Researcher: The target is a MaoC-like domain-containing protein from Geodermatophilaceae, possibly one domain of it: MPAATVVTGVEETQALAGRTLGTSSWVEVGAERVDRFCAATGTHPPVGPAGPTVPGLLVLSLTTTLMPELLESRGFALSVNYGCDSVRFPAEMPVGGRVRCTATVDAVGVVPGGVQLALTLVFEADGQAEPACVASTVVRRYL

The binder is a nanobody, numbered sequentially along its chain: QVQLVESGGGLVQPGRSLRLSCAASGYTIEYYVMAWYRQAPGKQRELVASINLKGNTNYADSVKGRFTISRDNGKNTVYLQMNSLKPEDTAVYYCNVLGHDYWGQGTQVTVSS

Predicted starting complex, target first:
């Protein structure tokens, strides 16, 4: 597993614009995790022809688990998941399947008190032609 | 079964152009970051160019301004247009989904007078 890209402060973070950060390790998304997510959100897992599938929003939420493998930011006091410009779920993945994330940095801008990164995330499901999730996300890092 | 098949390589004189193609099956390339790599004899494989789902591209400094990565999602195919070729571009060229460790045969590009 390659080491995370490490940046310190505003200037080094700006240099990430246009860069590819790499691909995370695989994470298995088992029934226990799906059950906890569904219980917390008041819903039930979808069921496909081959059995239960992982909710797309759960896959998106794995950003918090997987992105630290790809990017470590230093010299900031606070990091905020500011939003998503778009999210799509091209294919469902089965419960018990594996997912990993590839990240690229689309843009970096200066904002009051810090920086804003626009990222493209692809959540590849093992053995599938289409990913489980593709997202354009926005993160802010404040000094 | 996932396959990525490179083609379009050959022997060319310096200053000429080549266009490489990469036909994919088993992946819908529209959703992935696609990349070209090259490996010269005795050297490590290096990333040459990448293109993400939005069409944002990145290039190695040694090829910037001379090479262009593109894709045709309808044909599930990735391209590398190589202009102003130099002897130091001589290598086997590979395409892949970014981060994948399995490699096809590649296509040989030789630039020699």
């Amino acid at each position: 597993m390659p080491a995370a890209t490490v940046v310190t402060g505003v200037e080094e973070t700006q240099a990430l614009a246009g860069r590819t950060l790499g691909t995370s390790s695989w994470v298995e998304v088992g029934a226990e995790r799906v059950d906890r997510f569904c219980a917390a959100t008041g819903t039930h897992p979808p069921v496909g022809p081959a059995g239960p599938t992982v909710p797309g929003l759960l896959v998106l939420s794995l950003t918090t688990t997987l992105m630290p493998e790809l990017l470590e930011s230093r010299g900031f006091a606070l990091s905020v998941n500011y939003g998503c410009d778009s999210v799509r779920f091209p294919a469902e993945m089965p419960v018990g399947g594996r997912v990993r994330c590839t990240a690229t940095v689309d843009a970096v801008g200066v904002v009051p008190g810090g920086v804003q990164l626009a990222l493209t995330l692809v959540f590849e499901a093992d053995g599938q032609a289409e990913p489980a999730c593709v997202a354009s996300t926005v993160v802010r890092r404040y000094l | 079964q996932v396959q990525l098949v490179e083609s379009g390589g050959g022997l060319v004189q310096p200053g000429r152009s080549l266009r490489l193609s990469c036909a994919a099956s088993g992946y819908t390339i529209e959703y992935y970051v696609m990349a070209w790599y090259r490996q010269a004899p005795g050297k490590q494989r290096e990333l040459v160019a990448s293109i993400n789902l939005k069409g944002n591209t990145n290039y190695a400094d040694s090829v910037k301004g001379r090479f262009t990565i593109s894709r045709d999602n309808g044909k599930n195919t990735v391209y590398l247009q190589m202009n102003s070729l130099k002897p130091e571009d001589t290598a086997v060229y590979y395409c892949n989904v970014l981060g994948h460790d399995y490699w096809g045969q590649g296509t040989q590009v030789t630039v020699s007078s």

How does it sit?

Modeller: All structures and outcomes here are computed, not measured. The nanobody lies across target strands and neighbouring loops. In CDR1, Tyr31 and Tyr32 rest against the target's loop around Pro131. CDR2 makes polar contacts with target Asp106. In CDR3, Leu98 touches target Thr20, while His100 hydrogen-bonds to target Arg100 and Glu124.

Researcher: Does changing leucine 98 to phenylalanine give a tighter or looser binder?

Modeller: Tighter, by prediction. Leucine touches target Thr20 and makes a backbone hydrogen bond to Thr23. Phenylalanine loses that bond but covers both Thr20 and Gly22, plausibly because a flat ring fits over glycine's exposed backbone. This mutant becomes the parent sequence.

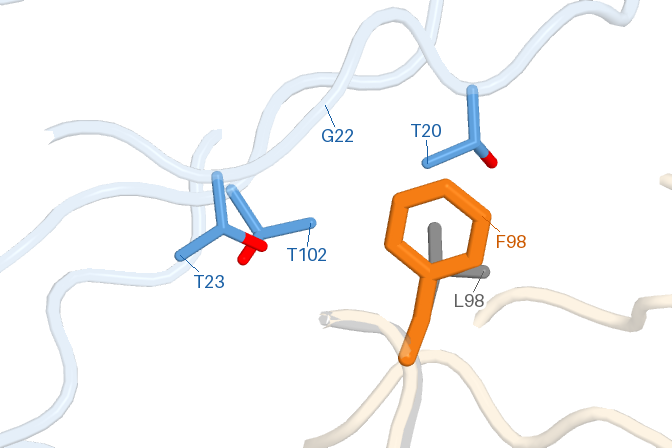
Leucine 98 to phenylalanine near target Thr20 and Gly22, with the old side chain gray, the new orange and target residues blue. These views use one predicted model apiece and draw its polar contacts as dashes; the description keeps to bonds found in a majority of the models.

Researcher: True or false: changing histidine 100 to threonine weakens binding.

Modeller: True, predicted binding is far weaker. Histidine hydrogen-bonds to target Arg100 and Glu124, whereas threonine, probably too short, hardly reaches either.

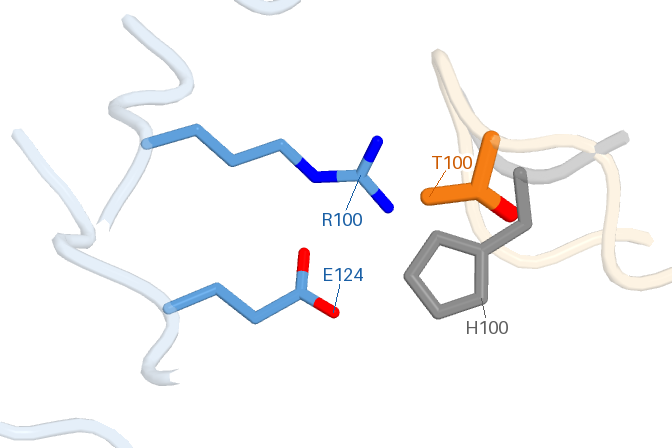
Histidine 100 to threonine, with target Arg100 and Glu124.

Researcher: Do tyrosine 32 to leucine and asparagine 56 to tyrosine together destabilize the complex?

Modeller: Yes, greatly, in the model. Tyr32 contacts target Val122, Glu124 and Ala129 through Pro131, hydrogen-bonding to Ala129's backbone; leucine only grazes Val122. Tyr56 rests on target Asp106 without asparagine's hydrogen bond. This mutant cannot separate the two effects.

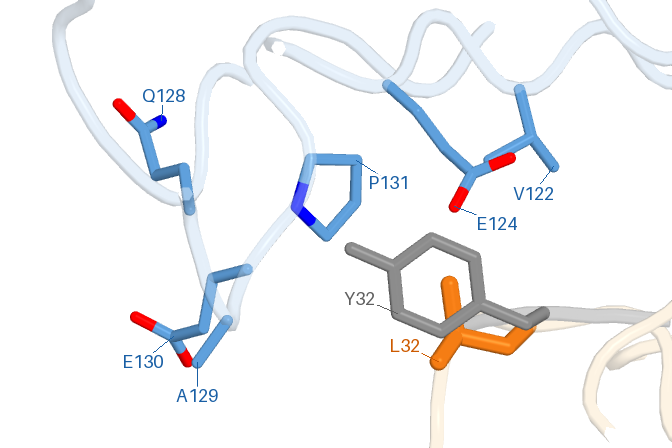
Tyrosine 32 to leucine, with target Val122, Glu124 and Ala129.

Researcher: Phenylalanine 98 to glutamine with histidine 100 to valine: good or bad for binding?

Modeller: Very bad, the prediction suggests, though it finds no reliable placement for the nanobody. Both CDR3 rings, which contact target Thr20, Gly22, Arg100 and Glu124, go at once, so neither takes the blame alone.

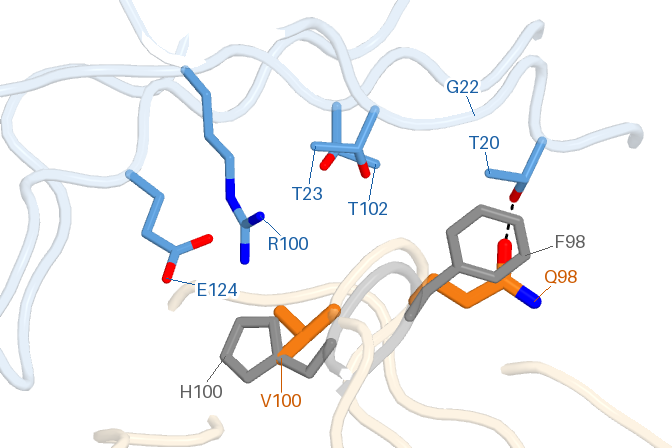
Phenylalanine 98 to glutamine and histidine 100 to valine, with target Thr20, Gly22, Arg100 and Glu124.

Researcher: Is binding tighter or looser with tyrosine 31 to alanine?

Modeller: Looser, as modelled. Tyrosine spans target Pro90, Glu130 and Pro131, while alanine reaches only Pro131. The backbone bond between binder Thr28 and target Ala129 also disappears. Aromatic rings sit well against prolines, and a methyl group probably covers too little.

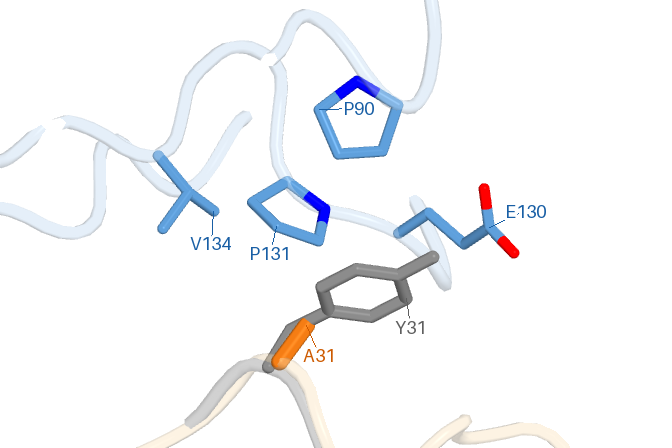
Tyrosine 31 to alanine, with target Pro90, Glu130 and Pro131.

Researcher: True or false: tyrosine 27 to serine costs affinity.

Modeller: True, predicted affinity falls. Serine trades tyrosine's hydrogen bond to target Glu124 for one to Ala129's backbone. Binder Thr28 loses its bond to Ala129, and His100 its bond to target Arg100, so the long tyrosine may also steady its neighbours.

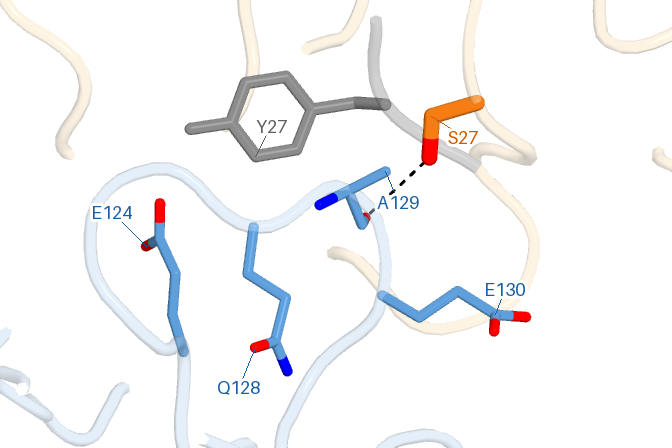
Tyrosine 27 to serine, with target Glu124 and Ala129.

Researcher: Does valine 33 to tryptophan make the association less stable?

Modeller: Yes, it is expected to be much less stable, with no trustworthy pose. Valine sits against target Thr20 and Thr102, where there may be no room for an indole ring.

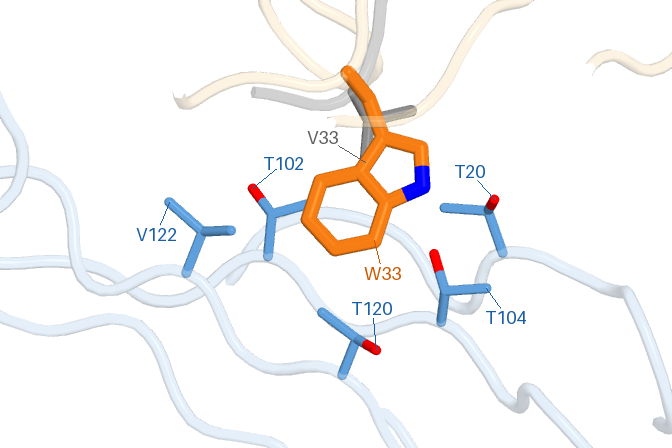
Valine 33 to tryptophan, with target Thr20 and Thr102.

Researcher: Is tyrosine 32 to leucine, on its own, a good or bad idea?

Modeller: Bad: computed binding drops sharply, so this change suffices without Tyr56. Leucine keeps only target Glu124 from tyrosine's broad footprint and has no hydroxyl to offer Ala129. Binder Tyr27 also loses its bond to Glu124.

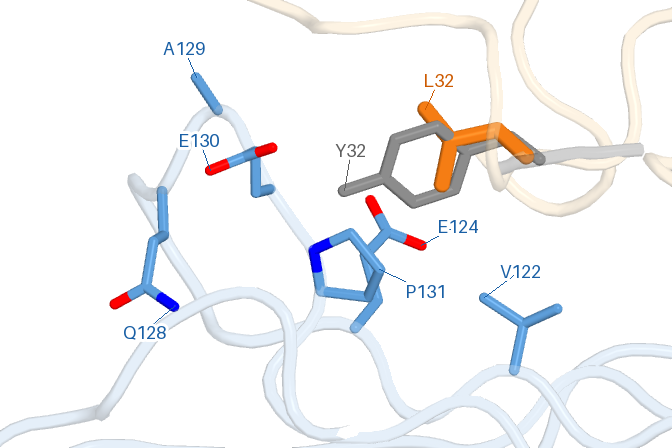
Tyrosine 32 to leucine, with target Glu124, Ala129 and Pro131.

Researcher: Tighter or looser with phenylalanine 98 to arginine?

Modeller: Much looser, by prediction, and the docking is uncertain. A flexible, charged side chain presumably suits the uncharged patch at target Thr20 and Gly22 poorly compared with the ring.

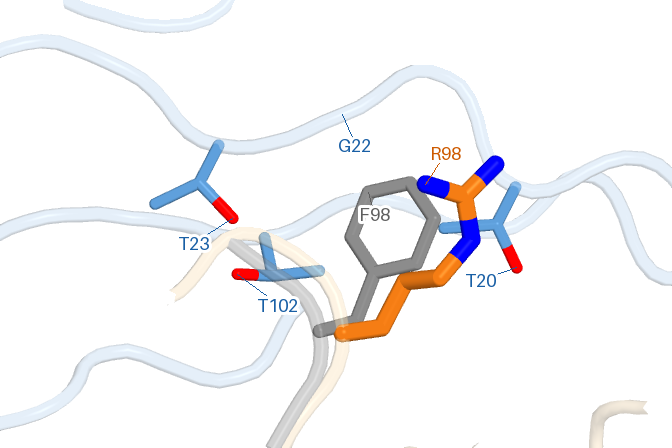
Phenylalanine 98 to arginine, with target Thr20 and Gly22.

Researcher: True or false: asparagine 56 to serine plus threonine 57 to alanine binds less well.

Modeller: False, modelled binding is about the same. The bond from position 56 to target Asp106 goes, as does Thr57's faint touch on target Gly18. Binder Lys54 gains contact with Asp106, perhaps compensating. The parent sequence stays.

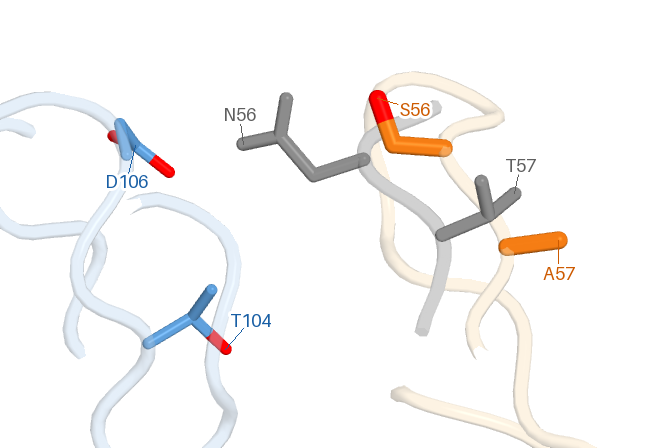
Asparagine 56 to serine and threonine 57 to alanine, with target Thr104 and Asp106.

Researcher: Does histidine 100 to tyrosine destabilize the complex?

Modeller: Yes, severely, in the prediction. Tyrosine touches target Arg100 and Glu124 and still hydrogen-bonds to Glu124, though not to Arg100. These contacts don't fully explain so large a drop.

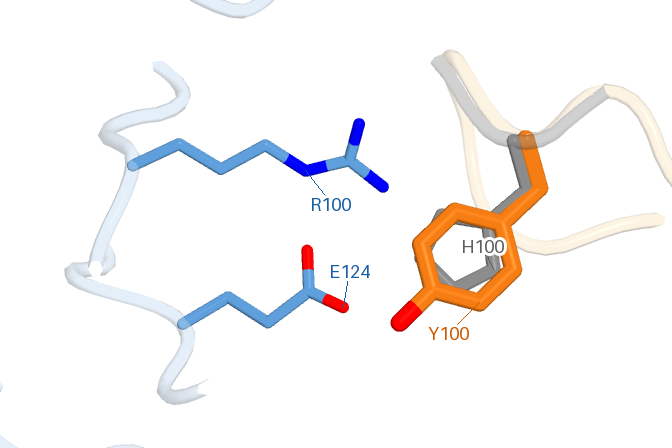
Histidine 100 to tyrosine, with target Arg100 and Glu124.

Researcher: Tyrosine 31 to isoleucine with valine 33 to glutamate: good or bad?

Modeller: Bad, with far weaker predicted binding and no dependable pose. The pair removes a ring from the target's prolines and puts a charge where valine meets target Thr20 and Thr102. Either could be responsible.

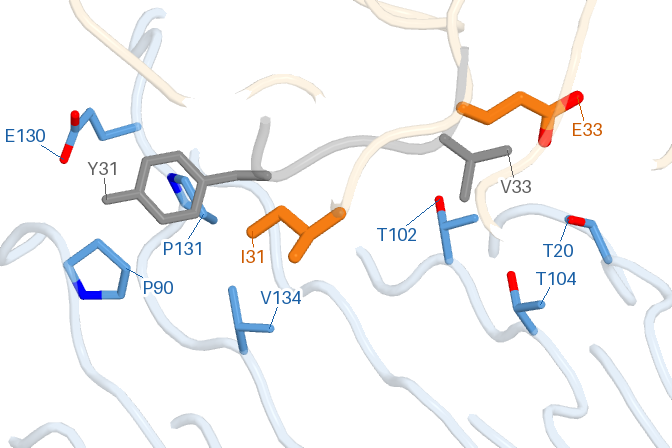
Tyrosine 31 to isoleucine and valine 33 to glutamate, with target Thr20, Pro90, Thr102 and Pro131.

Researcher: Is tyrosine 31 to tryptophan with leucine 53 to serine tighter or looser?

Modeller: Tighter, as computed. Tryptophan keeps target Pro90 and Pro131, leaves Glu130, and adds Arg88 and Val134. Serine largely gives up leucine's contacts with target Thr120, Val122 and Val134. The broader ring may outweigh that loss, but neither change is tested alone. Both enter the parent sequence.

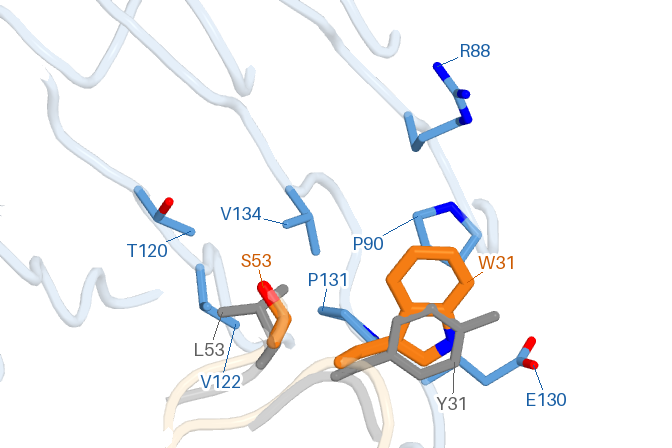
Tyrosine 31 to tryptophan and leucine 53 to serine, with target Arg88, Pro90, Pro131 and Val134.

Researcher: True or false: asparagine 58 to glutamine weakens binding.

Modeller: False, expected affinity holds steady. The longer amide hydrogen-bonds to the target backbone at Thr20 instead of Gly18, apparently an even trade. Asparagine stays.

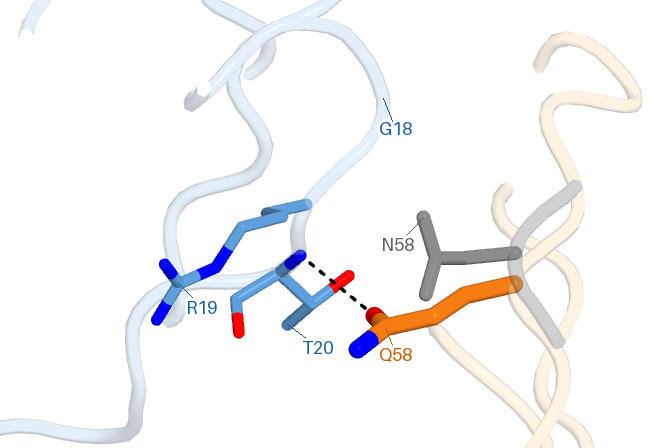
Asparagine 58 to glutamine, with target Gly18 and Thr20.

Researcher: Do tyrosine 32 to lysine and asparagine 58 to glutamate lower stability?

Modeller: Yes, predicted stability falls steeply, and the nanobody's position is unresolved. Charges replace both the ring beside target Pro131 and the amide bonded to target Gly18. Losing Tyr32 could be enough, judging by leucine, but the effects aren't separated.

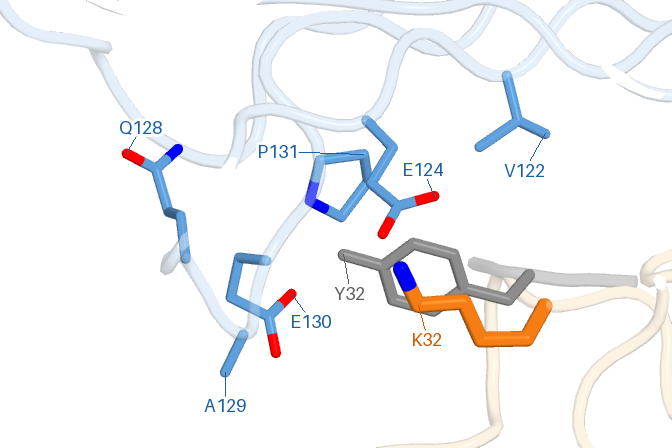
Tyrosine 32 to lysine, with target Glu124, Ala129 and Pro131.

Researcher: Phenylalanine 98 to asparagine: good or bad?

Modeller: Bad, modelled binding drops. Asparagine hydrogen-bonds to target Thr102 and, through its backbone, Thr23, but leaves Thr20 and Gly22. Binder Val33 also loses Thr20. Nonpolar coverage seems worth more here than extra hydrogen bonds.

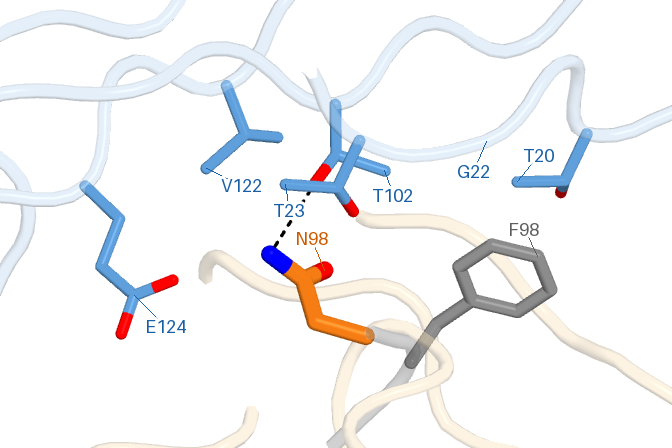
Phenylalanine 98 to asparagine, with target Thr20, Gly22, Thr23 and Thr102.

Researcher: Tighter or looser with tyrosine 32 to valine?

Modeller: Far looser, by prediction. Valine just brushes target Val122, losing tyrosine's other contacts and its bond to Ala129. As with leucine, being hydrophobic apparently cannot replace the ring's reach and hydroxyl.

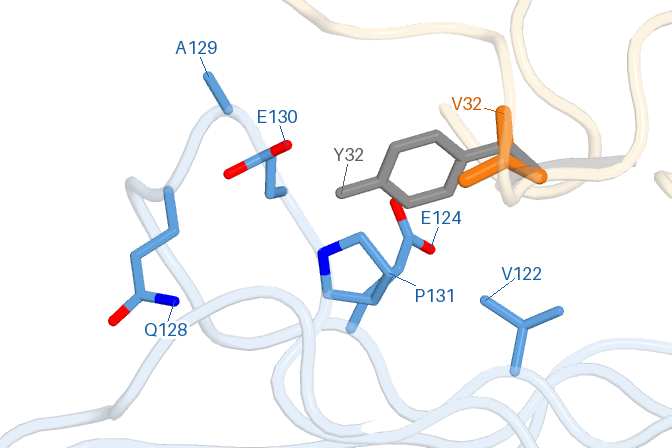
Tyrosine 32 to valine, with target Val122, Ala129 and Pro131.

Researcher: True or false: asparagine 56 to serine, by itself, weakens binding.

Modeller: False, predicted binding improves, and serine is kept. It preserves the hydrogen bond to target Asp106 with less bulk, while binder Asn58 loses its bond to target Gly18. The contacts don't clearly explain the gain. The earlier, neutral serine mutant lacks that Asp106 bond, but it also carries Ala57 and has a different parent sequence.

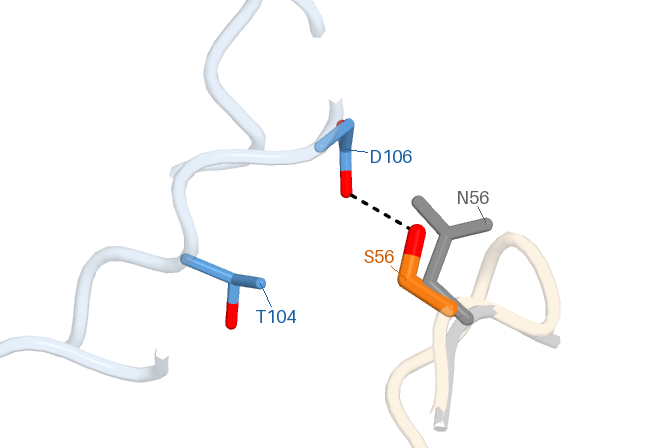
Asparagine 56 to serine, with target Thr104 and Asp106.

Researcher: Which design is best overall?

Modeller: The one carrying Trp31, Ser53, Ser56 and Phe98: QVQLVESGGGLVQPGRSLRLSCAASGYTIEWYVMAWYRQAPGKQRELVASINSKGSTNYADSVKGRFTISRDNGKNTVYLQMNSLKPEDTAVYYCNVFGHDYWGQGTQVTVSS

Its predicted binding is far better than the starting design's, with a confidently modelled interface.

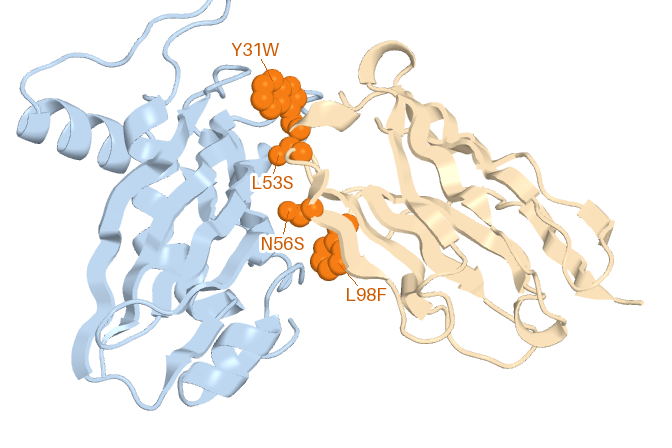
The final complex, with the target pale blue, the binder pale orange and side chains that differ from the start as orange spheres.

Researcher: What does this target want from a binder?

Modeller: The predictions favor aromatic rings at three binder positions: Tyr32 reaching from target Val122 to the Ala129 backbone, Phe98 over target Thr20 and Gly22, and a large ring at 31 against target Pro90 and Pro131, with tryptophan supported only alongside Ser53.

They also favor binder Tyr27 and His100 as hydrogen-bond partners for target Glu124, compact valine at 33, and a small polar residue at 56 facing target Asp106. Position 58 accepts either amide.

They argue against shrinking 27, 31 or 32, putting tryptophan at 33, making 98 polar or charged, and replacing His100 with threonine or tyrosine.